# Designing a nanobody against a PBECR4 domain-containing protein

The target is a PBECR4 domain-containing protein from Staphylococcaceae.

Target sequence: MNKYYIINSLNEIDLQMVVNDYLESFTKERLLIHTTYEKLKEFEIRFSKRDIHHLLGFHKVINKNNHATKTLQSILEGNLTIKEMRKHPNFGEIKNRLLNYNFLHKCFIDKKIKLCVIPKEKNKNPQKLEVVFIDHHNDIRMLLGLKMDCSKKYYVPATMYQMNDSSVYNRTKRTNITSIEWKPY

Starting nanobody, numbered sequentially along the chain: EVQLVESGGGLVQAGDSLRLSCTASGRTFSILLMAWFRQAPGKEREFVSVIRRFTGKTDYADSVRGRFSISADSAKNTVYLQMNSLKPEDTAVYYCAVNTRPVPNLGRPLEDYDHWGQGTQVTVSS

Predicted structure:
Amino acid sequence: MNKYYIINSLNEIDLQMVVNDYLESFTKERLLIHTTYEKLKEFEIRFSKRDIHHLLGFHKVINKNNHATKTLQSILEGNLTIKEMRKHPNFGEIKNRLLNYNFLHKCFIDKKIKLCVIPKEKNKNPQKLEVVFIDHHNDIRMLLGLKMDCSKKYYVPATMYQMNDSSVYNRTKRTNITSIEWKPY
Amino acid sequence: EVQLVESGGGLVQAGDSLRLSCTASGRTFSILLMAWFRQAPGKEREFVSVIRRFTGKTDYADSVRGRFSISADSAKNTVYLQMNSLKPEDTAVYYCAVNTRPVPNLGRPLEDYDHWGQGTQVTVSS
């Protein structure tokens, strides 16, 4: 029995189900992570309703005037489908993000992420990510990067993509994750 | 699999108010629409109201528009039907239903709904 919407192929992708699943699975509670790193033993992640828009790269495949909120509304209403998105010349840039959407669930619902990267030095952290999750999913390496919210009280998802072999994050020291807990707001 | 539990039915007098609740459990990630239908004795099951999850968009049957209000608490996977100015004609078994397959509109036909509650009786006496 599936605990969440699972994507197995491009032809299976229903954007209405993807966004509905995201809102159900990630936005109702806050996420509390514990690590072995002395300077970040505990941190909180909050997924906002709009975050799925940039995580899946929708901004790259819509023609401008559309804001994240309007795009997500159109998807939830069934008015913007993957058939429409596939027509955009940039669709290839987001294809692997869509196919690997369930990396989020592997990490935080199934709780199978065991390591994170907490970049400590300016070894050229080009995306200025503060916490990075890296693991295999569907035979590729996926990256989810976090940044501190402007409130400085919690982290938010900033980017998710297929990691290449030349990434500086391949060589950055890993920190053990000791627990992953969902907490009410 | 989605499970639905209704509550709040009962016997009331014309002009009274009543609030129905329906809580979904199980595979709730798939629920796109939550709706109320009703079936009066000797009649076909008919649409009452629907809400689209996460957008809050609603629709109502003409016979209840202005008197009934649908709302949702997405954190609790619960939908409510506030029924005001009840009439004897509102007497029916009220069913909670959900749609888990994509449809382009707020679905009114029974065929759009693939999971149903057991129903709760509402009786409005004159």
């Amino acid at each position: 029995m599936n605990k969440y919407y699972i994507i197995n192929s491009l032809n299976e992708i229903d954007l209405q189900m993807v966004v509905n699943d995201y809102l159900e699975s990630f936005t109702k509670e806050r996420l509390l992570i514990h690590t072995t790193y002395e300077k970040l033993k505990e941190f909180e992640i909050r997924f906002s309703k709009r975050d799925i828009h940039h995580l899946l790269g929708f901004h790259k495949v819509i023609n401008k005037n559309n804001h994240a909120t309007k795009t997500l509304q159109s998807i939830l209403e069934g008015n913007l489908t993957i058939k429409e998105m596939r027509k955009h010349p940039n669709f290839g840039e987001i294809k692997n993000r869509l196919l690997n959407y369930n990396f989020l669930h592997k990490c935080f619902i199934d709780k199978k992420i065991k390591l994170c990267v907490i970049p400590k030095e300016k070894n050229k952290n080009p995306q200025k990510l503060e916490v990075v999750f890296i693991d295999h999913h569907n035979d590729i390496r996926m990256l989810l990067g976090l940044k501190m919210d402007c409130s400085k009280k919690y982290y938010v998802p900033a980017t998710m993509y297929q990691m290449n072999d030349s990434s500086v994050y391949n060589r950055t020291k890993r920190t053990n994750i000791t627990s992953i807990e969902w907490k009410p707001y | 699999e989605v499970q639905l539990v209704e509550s709040g039915g009962g016997l009331v007098q014309a002009g009274d108010s009543l609030r129905l609740s329906c809580t979904a459990s199980g595979r709730t990630f798939s629920i796109l629409l939550m709706a109320w239908f009703r079936q009066a004795p000797g009649k076909e099951r008919e649409f009452v109201s629907v809400i689209r999850r996460f957008t809050g968009k609603t629709d109502y049957a003409d016979s209840v528009r202005g008197r009934f209000s649908i709302s949702a608490d997405s954190a609790k996977n619960t939908v409510y039907l506030q029924m005001n100015s009840l009439k004897p004609e509102d007497t029916a078994v009220y069913y909670c239903a959900v749609n888990t397959r994509p449809v382009p509109n707020l679905g009114r036909p029974l065929e759009d709904y693939d999971h149903w509650g057991q129903g709760t009786q509402v009786t409005v006496s004159s």

All structures and binding outcomes here are computed predictions, not measurements.

## Step 1: F54K/R101K

If F54K/R101K goes into the binder, is the complex more or less stable?

Prediction: much less stable.

The binder's F54, in CDR2, rests against target helix residues N20, L23 and E24, while R101 in CDR3 makes no lasting contact. The variant has no reliable binding pose. Losing the ring is the likelier cause, though the two mutations aren't separated.

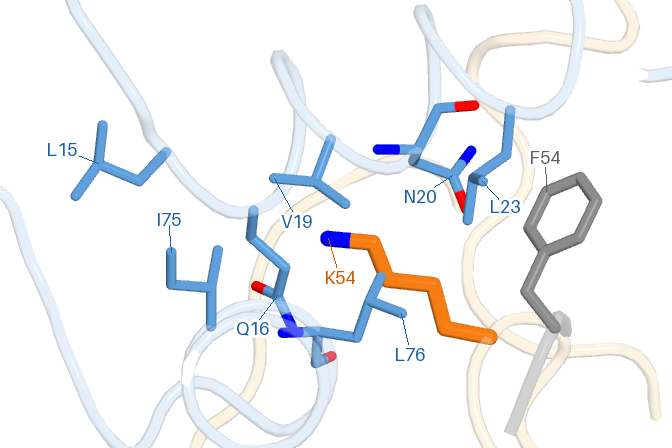
F54K overlaid on the earlier pose, with the old side chain gray, the new one orange and target residues, including N20 and L23, blue. Throughout, dashed lines are the polar contacts of just the one model drawn; the text goes by what most predictions agree on, which may be fewer bonds.

## Step 2: R27S

Does R27S tighten or loosen the grip on the target?

Prediction: neither, likely.

R27 in CDR1 hydrogen-bonds to the backbone of target N2. Serine only grazes M1 and N2, while the binder's F29 gains contact with N2. The bond seems dispensable, and the starting sequence remains the working design.

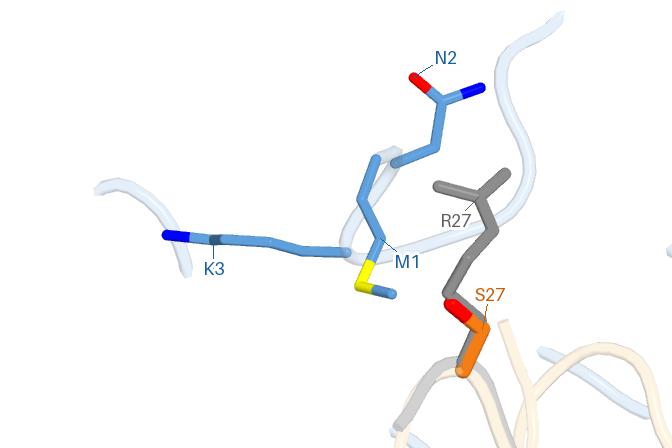
R27S near target M1, N2 and K3.

## Step 3: R27K

Would skipping R27K mean missing a better binder?

Prediction: no, it binds about the same.

Lysine keeps the positive charge but also loses the bond to target N2, merely brushing the start of the chain. Charge seems to matter little here, and R27 stays.

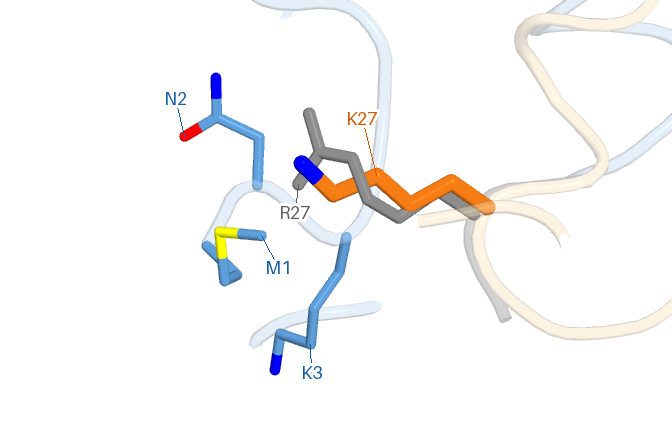
R27K beside target M1, N2 and K3.

## Step 4: I31L/L110P

With I31L/L110P, does the complex gain or lose stability?

Prediction: it gains stability.

Position 31 in CDR1 keeps its backbone hydrogen bond to target N20, and position 110 in CDR3 has no lasting contact either way. Elsewhere, the backbones of binder T55 and V103 now bond to target Q73 and Q16 respectively, and binder K57 meets target E77. The loops may settle differently, but neither mutation can be credited alone. This becomes the working design.

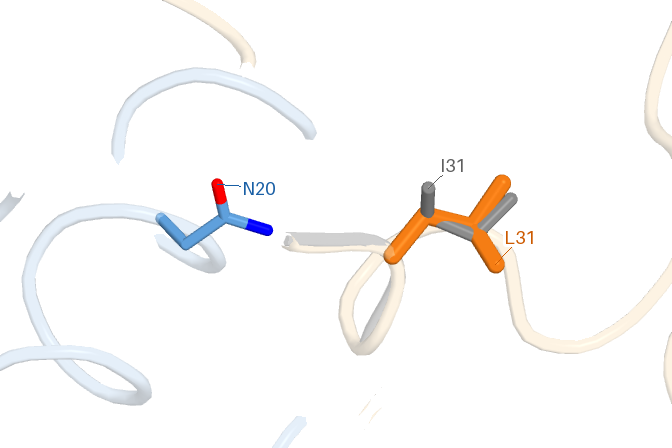
I31L next to target N20.

## Step 5: R52Y/V103P

Is the grip tighter or looser with R52Y/V103P?

Prediction: looser.

R52 in CDR2 bonds to the backbone of target L76 and lies against E77. Tyrosine keeps only the E77 contact. Proline, which has no backbone NH, loses position 103's bond to target Q16. Binder T55 also trades its bond to target Q73 for one to E77. Either mutation could be responsible, and neither is kept.

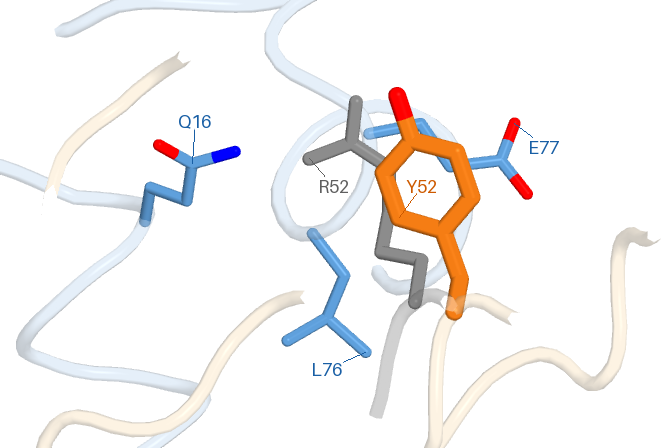
R52Y with target Q16, L76 and E77.

## Step 6: P104K

If we pass over P104K, do we miss a better binder?

Prediction: yes, it binds better.

P104 in CDR3 skims target E77 and G78. Lysine skims these and N79, and binder L32 gains contact with target Q16. Such light contacts hardly explain the result, though a freer backbone or a positive charge near E77 might. K104 joins the working design.

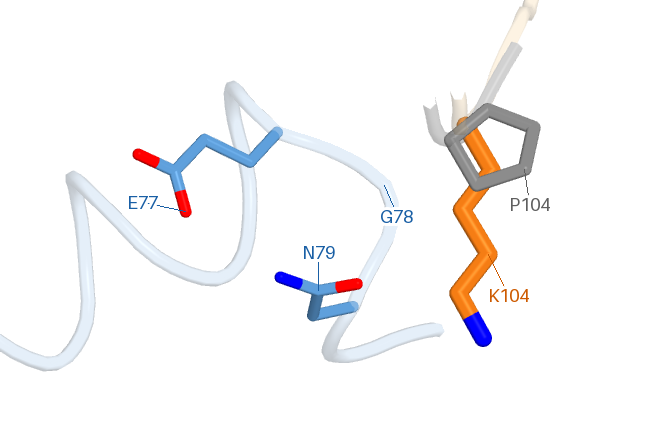
P104K near target E77, G78 and N79.

## Step 7: F54G/K104P

Does F54G/K104P make the complex more or less stable?

Prediction: far less stable.

Glycine removes the ring that covers target N20 and L23, and proline undoes the previous gain. No dependable pose emerges. Earlier designs hold a pose with P104, which points to the missing ring as the main cause.

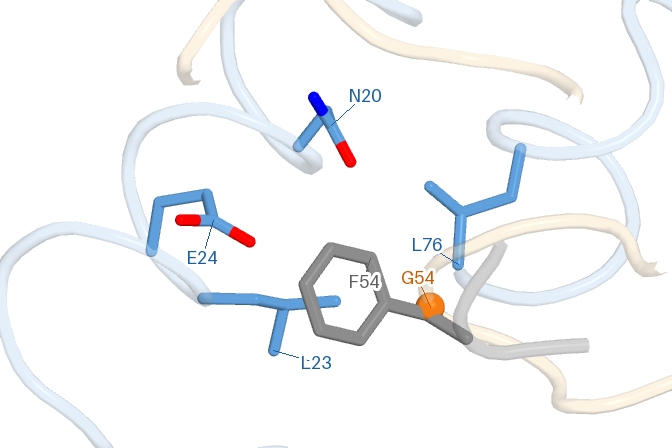
F54G facing target N20, L23, E24 and L76.

## Step 8: T55G

Would T55G strengthen or weaken the hold on the target?

Prediction: weaken it.

T55 in CDR2 nestles against target Q73 and L76, with its backbone bonded to Q73. Glycine keeps just a faint touch on Q73, and the binder's framework N77 loses its bond to target E24. Binder R52 and F54 close in on L76, apparently without compensating. Threonine probably both fills space and steadies the loop, so it stays.

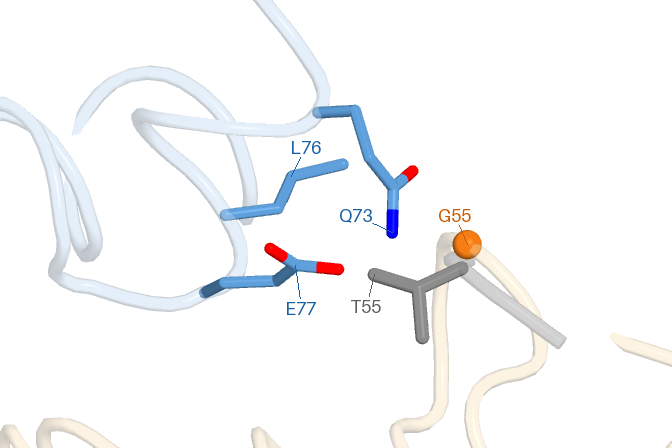
T55G with target Q73, L76 and E77.

## Step 9: S30K/V103Q

Would leaving out S30K/V103Q cost us a better binder?

Prediction: yes, binding improves.

S30 in CDR1 only grazes target M17 and N20, whereas lysine's long hydrocarbon stem lies against M17. Q103 retains the backbone bond to target Q16, and binder P102 replaces L32 in contact with Q16. Better coverage of this helix may explain the gain, though the mutations aren't tested separately. Both enter the working design.

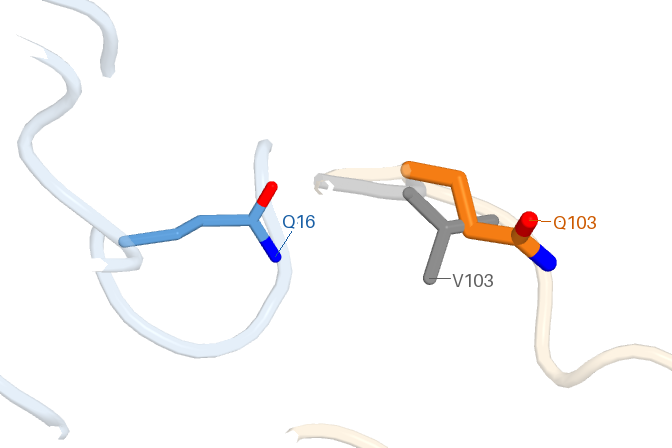
V103Q beside target Q16.

## Step 10: F54S

Is the complex more or less stable with F54S?

Prediction: much less stable.

With this mutation alone, the binder has no convincing pose. Small, polar serine presumably cannot replace the ring's broad contact with target N20, L23 and E24. That supports the reading of steps 1 and 7.

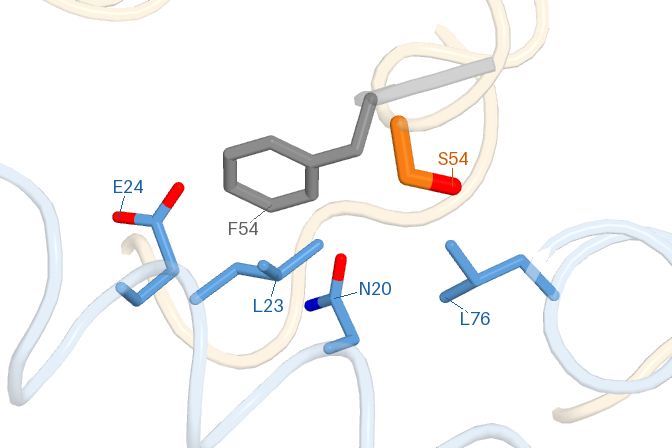
F54S opposite target N20, L23, E24 and L76.

## Step 11: F29Y/R52N

Does F29Y/R52N tighten or loosen the grip?

Prediction: loosen it greatly.

F29 in CDR1 sits against target K3, Y4, Y5 and M17. Tyrosine keeps the K3 to Y5 stretch and the backbone bond to N20, but exchanges M17 for D21 and E24. The short N52 scarcely reaches target L76, giving up arginine's bond and its E77 contact. Binder T55 loses its Q73 bond, and P102 leaves target Q16 and M17. The blame can't be divided.

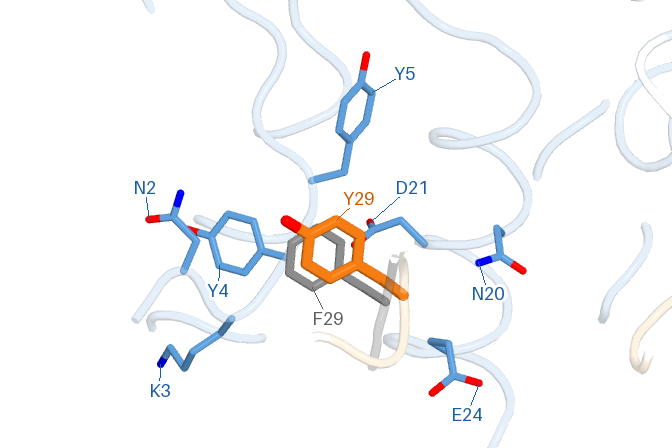
F29Y among target K3, Y4, Y5, D21 and E24.

## Step 12: F29V/R52H

Would dropping F29V/R52H mean overlooking a better binder?

Prediction: no, binding falls sharply.

The variant finds no trustworthy pose. Valine is probably too small to span target Y4, Y5 and M17, while histidine lacks arginine's reach toward L76 and its dependable charge. Either or both could matter.

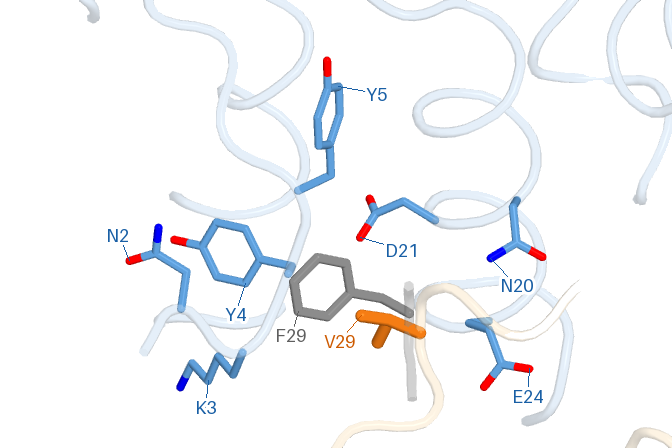
F29V near target K3, Y4, Y5 and N20.

## Step 13: L31Y/F54W

What does L31Y/F54W do to the stability of the complex?

Prediction: it lowers it.

Y31 keeps the backbone bond to target N20. W54 bonds to N20 and retains L23, but touches K28 and K49 in place of E24. Binder T55 and K57 lose their respective links to target Q73 and E77. An aromatic residue at 54 preserves a pose, but the larger ring may displace CDR2. Y31 could also contribute.

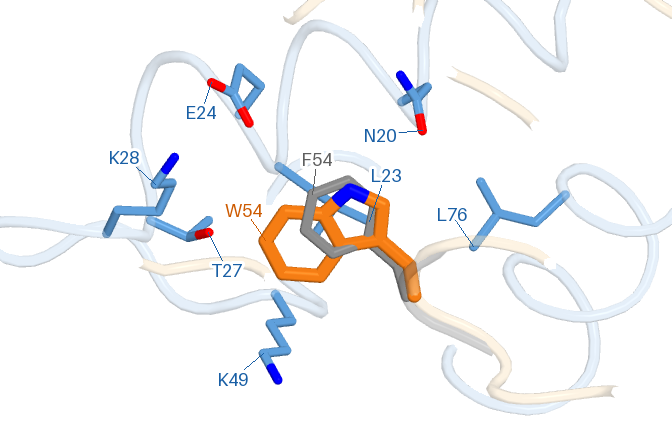
F54W with target N20, L23, K28 and K49.

## Step 14: R52Q

Does the binder hold on more or less tightly with R52Q?

Prediction: less tightly.

Glutamine preserves both the bond to target L76 and the contact with E77. However, binder T55 loses its Q73 bond, and L32 displaces P102 at target Q16. Arginine's length, or its charge near acidic E77, may be what counts, which would also fit the tyrosine, asparagine and histidine variants.

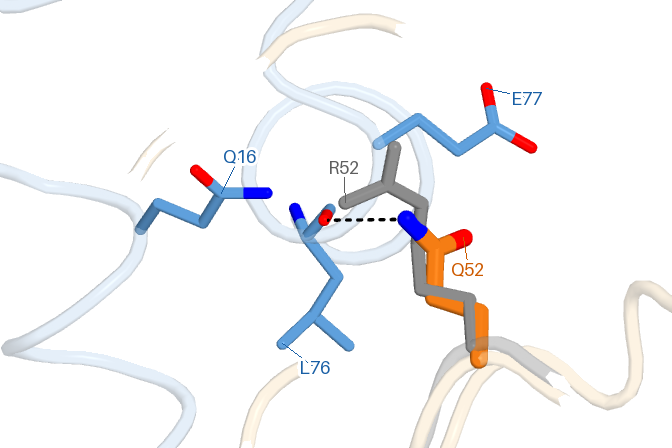
R52Q with target Q16, L76 and E77.

## Step 15: R27L/L32E

If we set R27L/L32E aside, is a better binder lost?

Prediction: no, it binds far worse.

R27 now only brushes target N2, while L32 in CDR1 lies against target M17 and N20. The variant has no credible pose. Since position 27 tolerates serine and lysine, the likelier cause is glutamate's charge on a partly greasy patch.

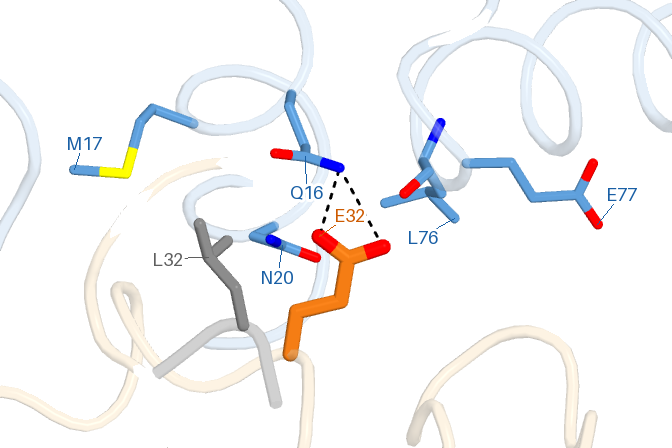
L32E facing target Q16, M17 and N20.

## Step 16: L31T/K104P

Does L31T/K104P stabilize or destabilize the complex?

Prediction: it destabilizes it.

T31 keeps the backbone bond to target N20, and proline touches target G78 as lysine does. Binder F29 gains target E24, but T55 and K57 lose their links to target Q73 and E77. The result agrees with step 6's preference for lysine, though T31 may share responsibility.

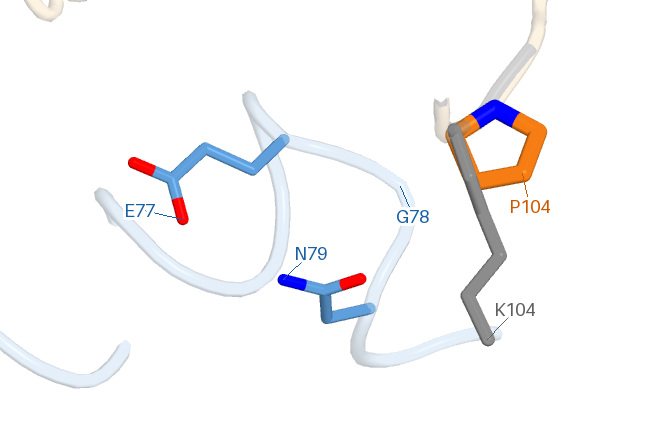
K104P beside target E77, G78 and N79.

## What this target wants

The best design comes from step 9 and carries S30K/I31L/V103Q/P104K/L110P. It is predicted to bind far better than the start, with a confidently modelled interface.

Final sequence: EVQLVESGGGLVQAGDSLRLSCTASGRTFKLLLMAWFRQAPGKEREFVSVIRRFTGKTDYADSVRGRFSISADSAKNTVYLQMNSLKPEDTAVYYCAVNTRPQKNLGRPPEDYDHWGQGTQVTVSS

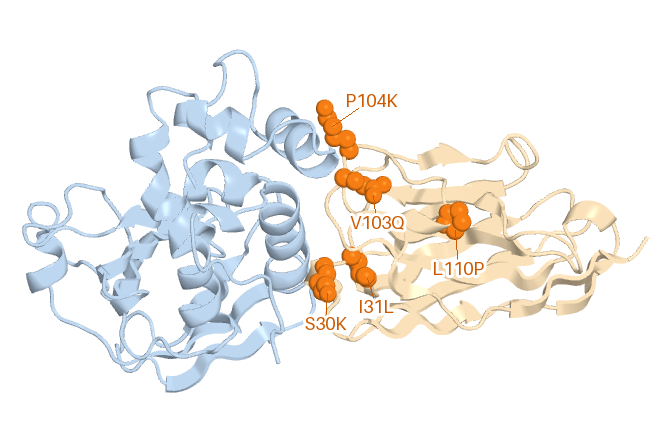
The final complex, with the target pale blue, the binder pale orange and side chains changed from the start as orange spheres.

The predictions favor hydrophobic residues along the target helix running from Q16 to E24. Phenylalanine at binder position 54 has the clearest support. F29 and L32 also look worth keeping, although they are only changed in pairs. Binder T28, R53 and N77, all untested, make polar contacts with target E24.

Against target Q73, L76 and E77, the predictions favor a long, positive arginine at binder position 52, threonine at 55 and lysine over proline at 104. K30/Q103 and L31/P110 help as pairs, while position 27 accepts serine or lysine.

The changes to avoid are small or charged residues at 54, shorter neutral ones at 52, glycine at 55 and probably an acid at 32. Watch the backbone bond from binder T55 to target Q73, too: its loss repeatedly accompanies weaker predicted binding.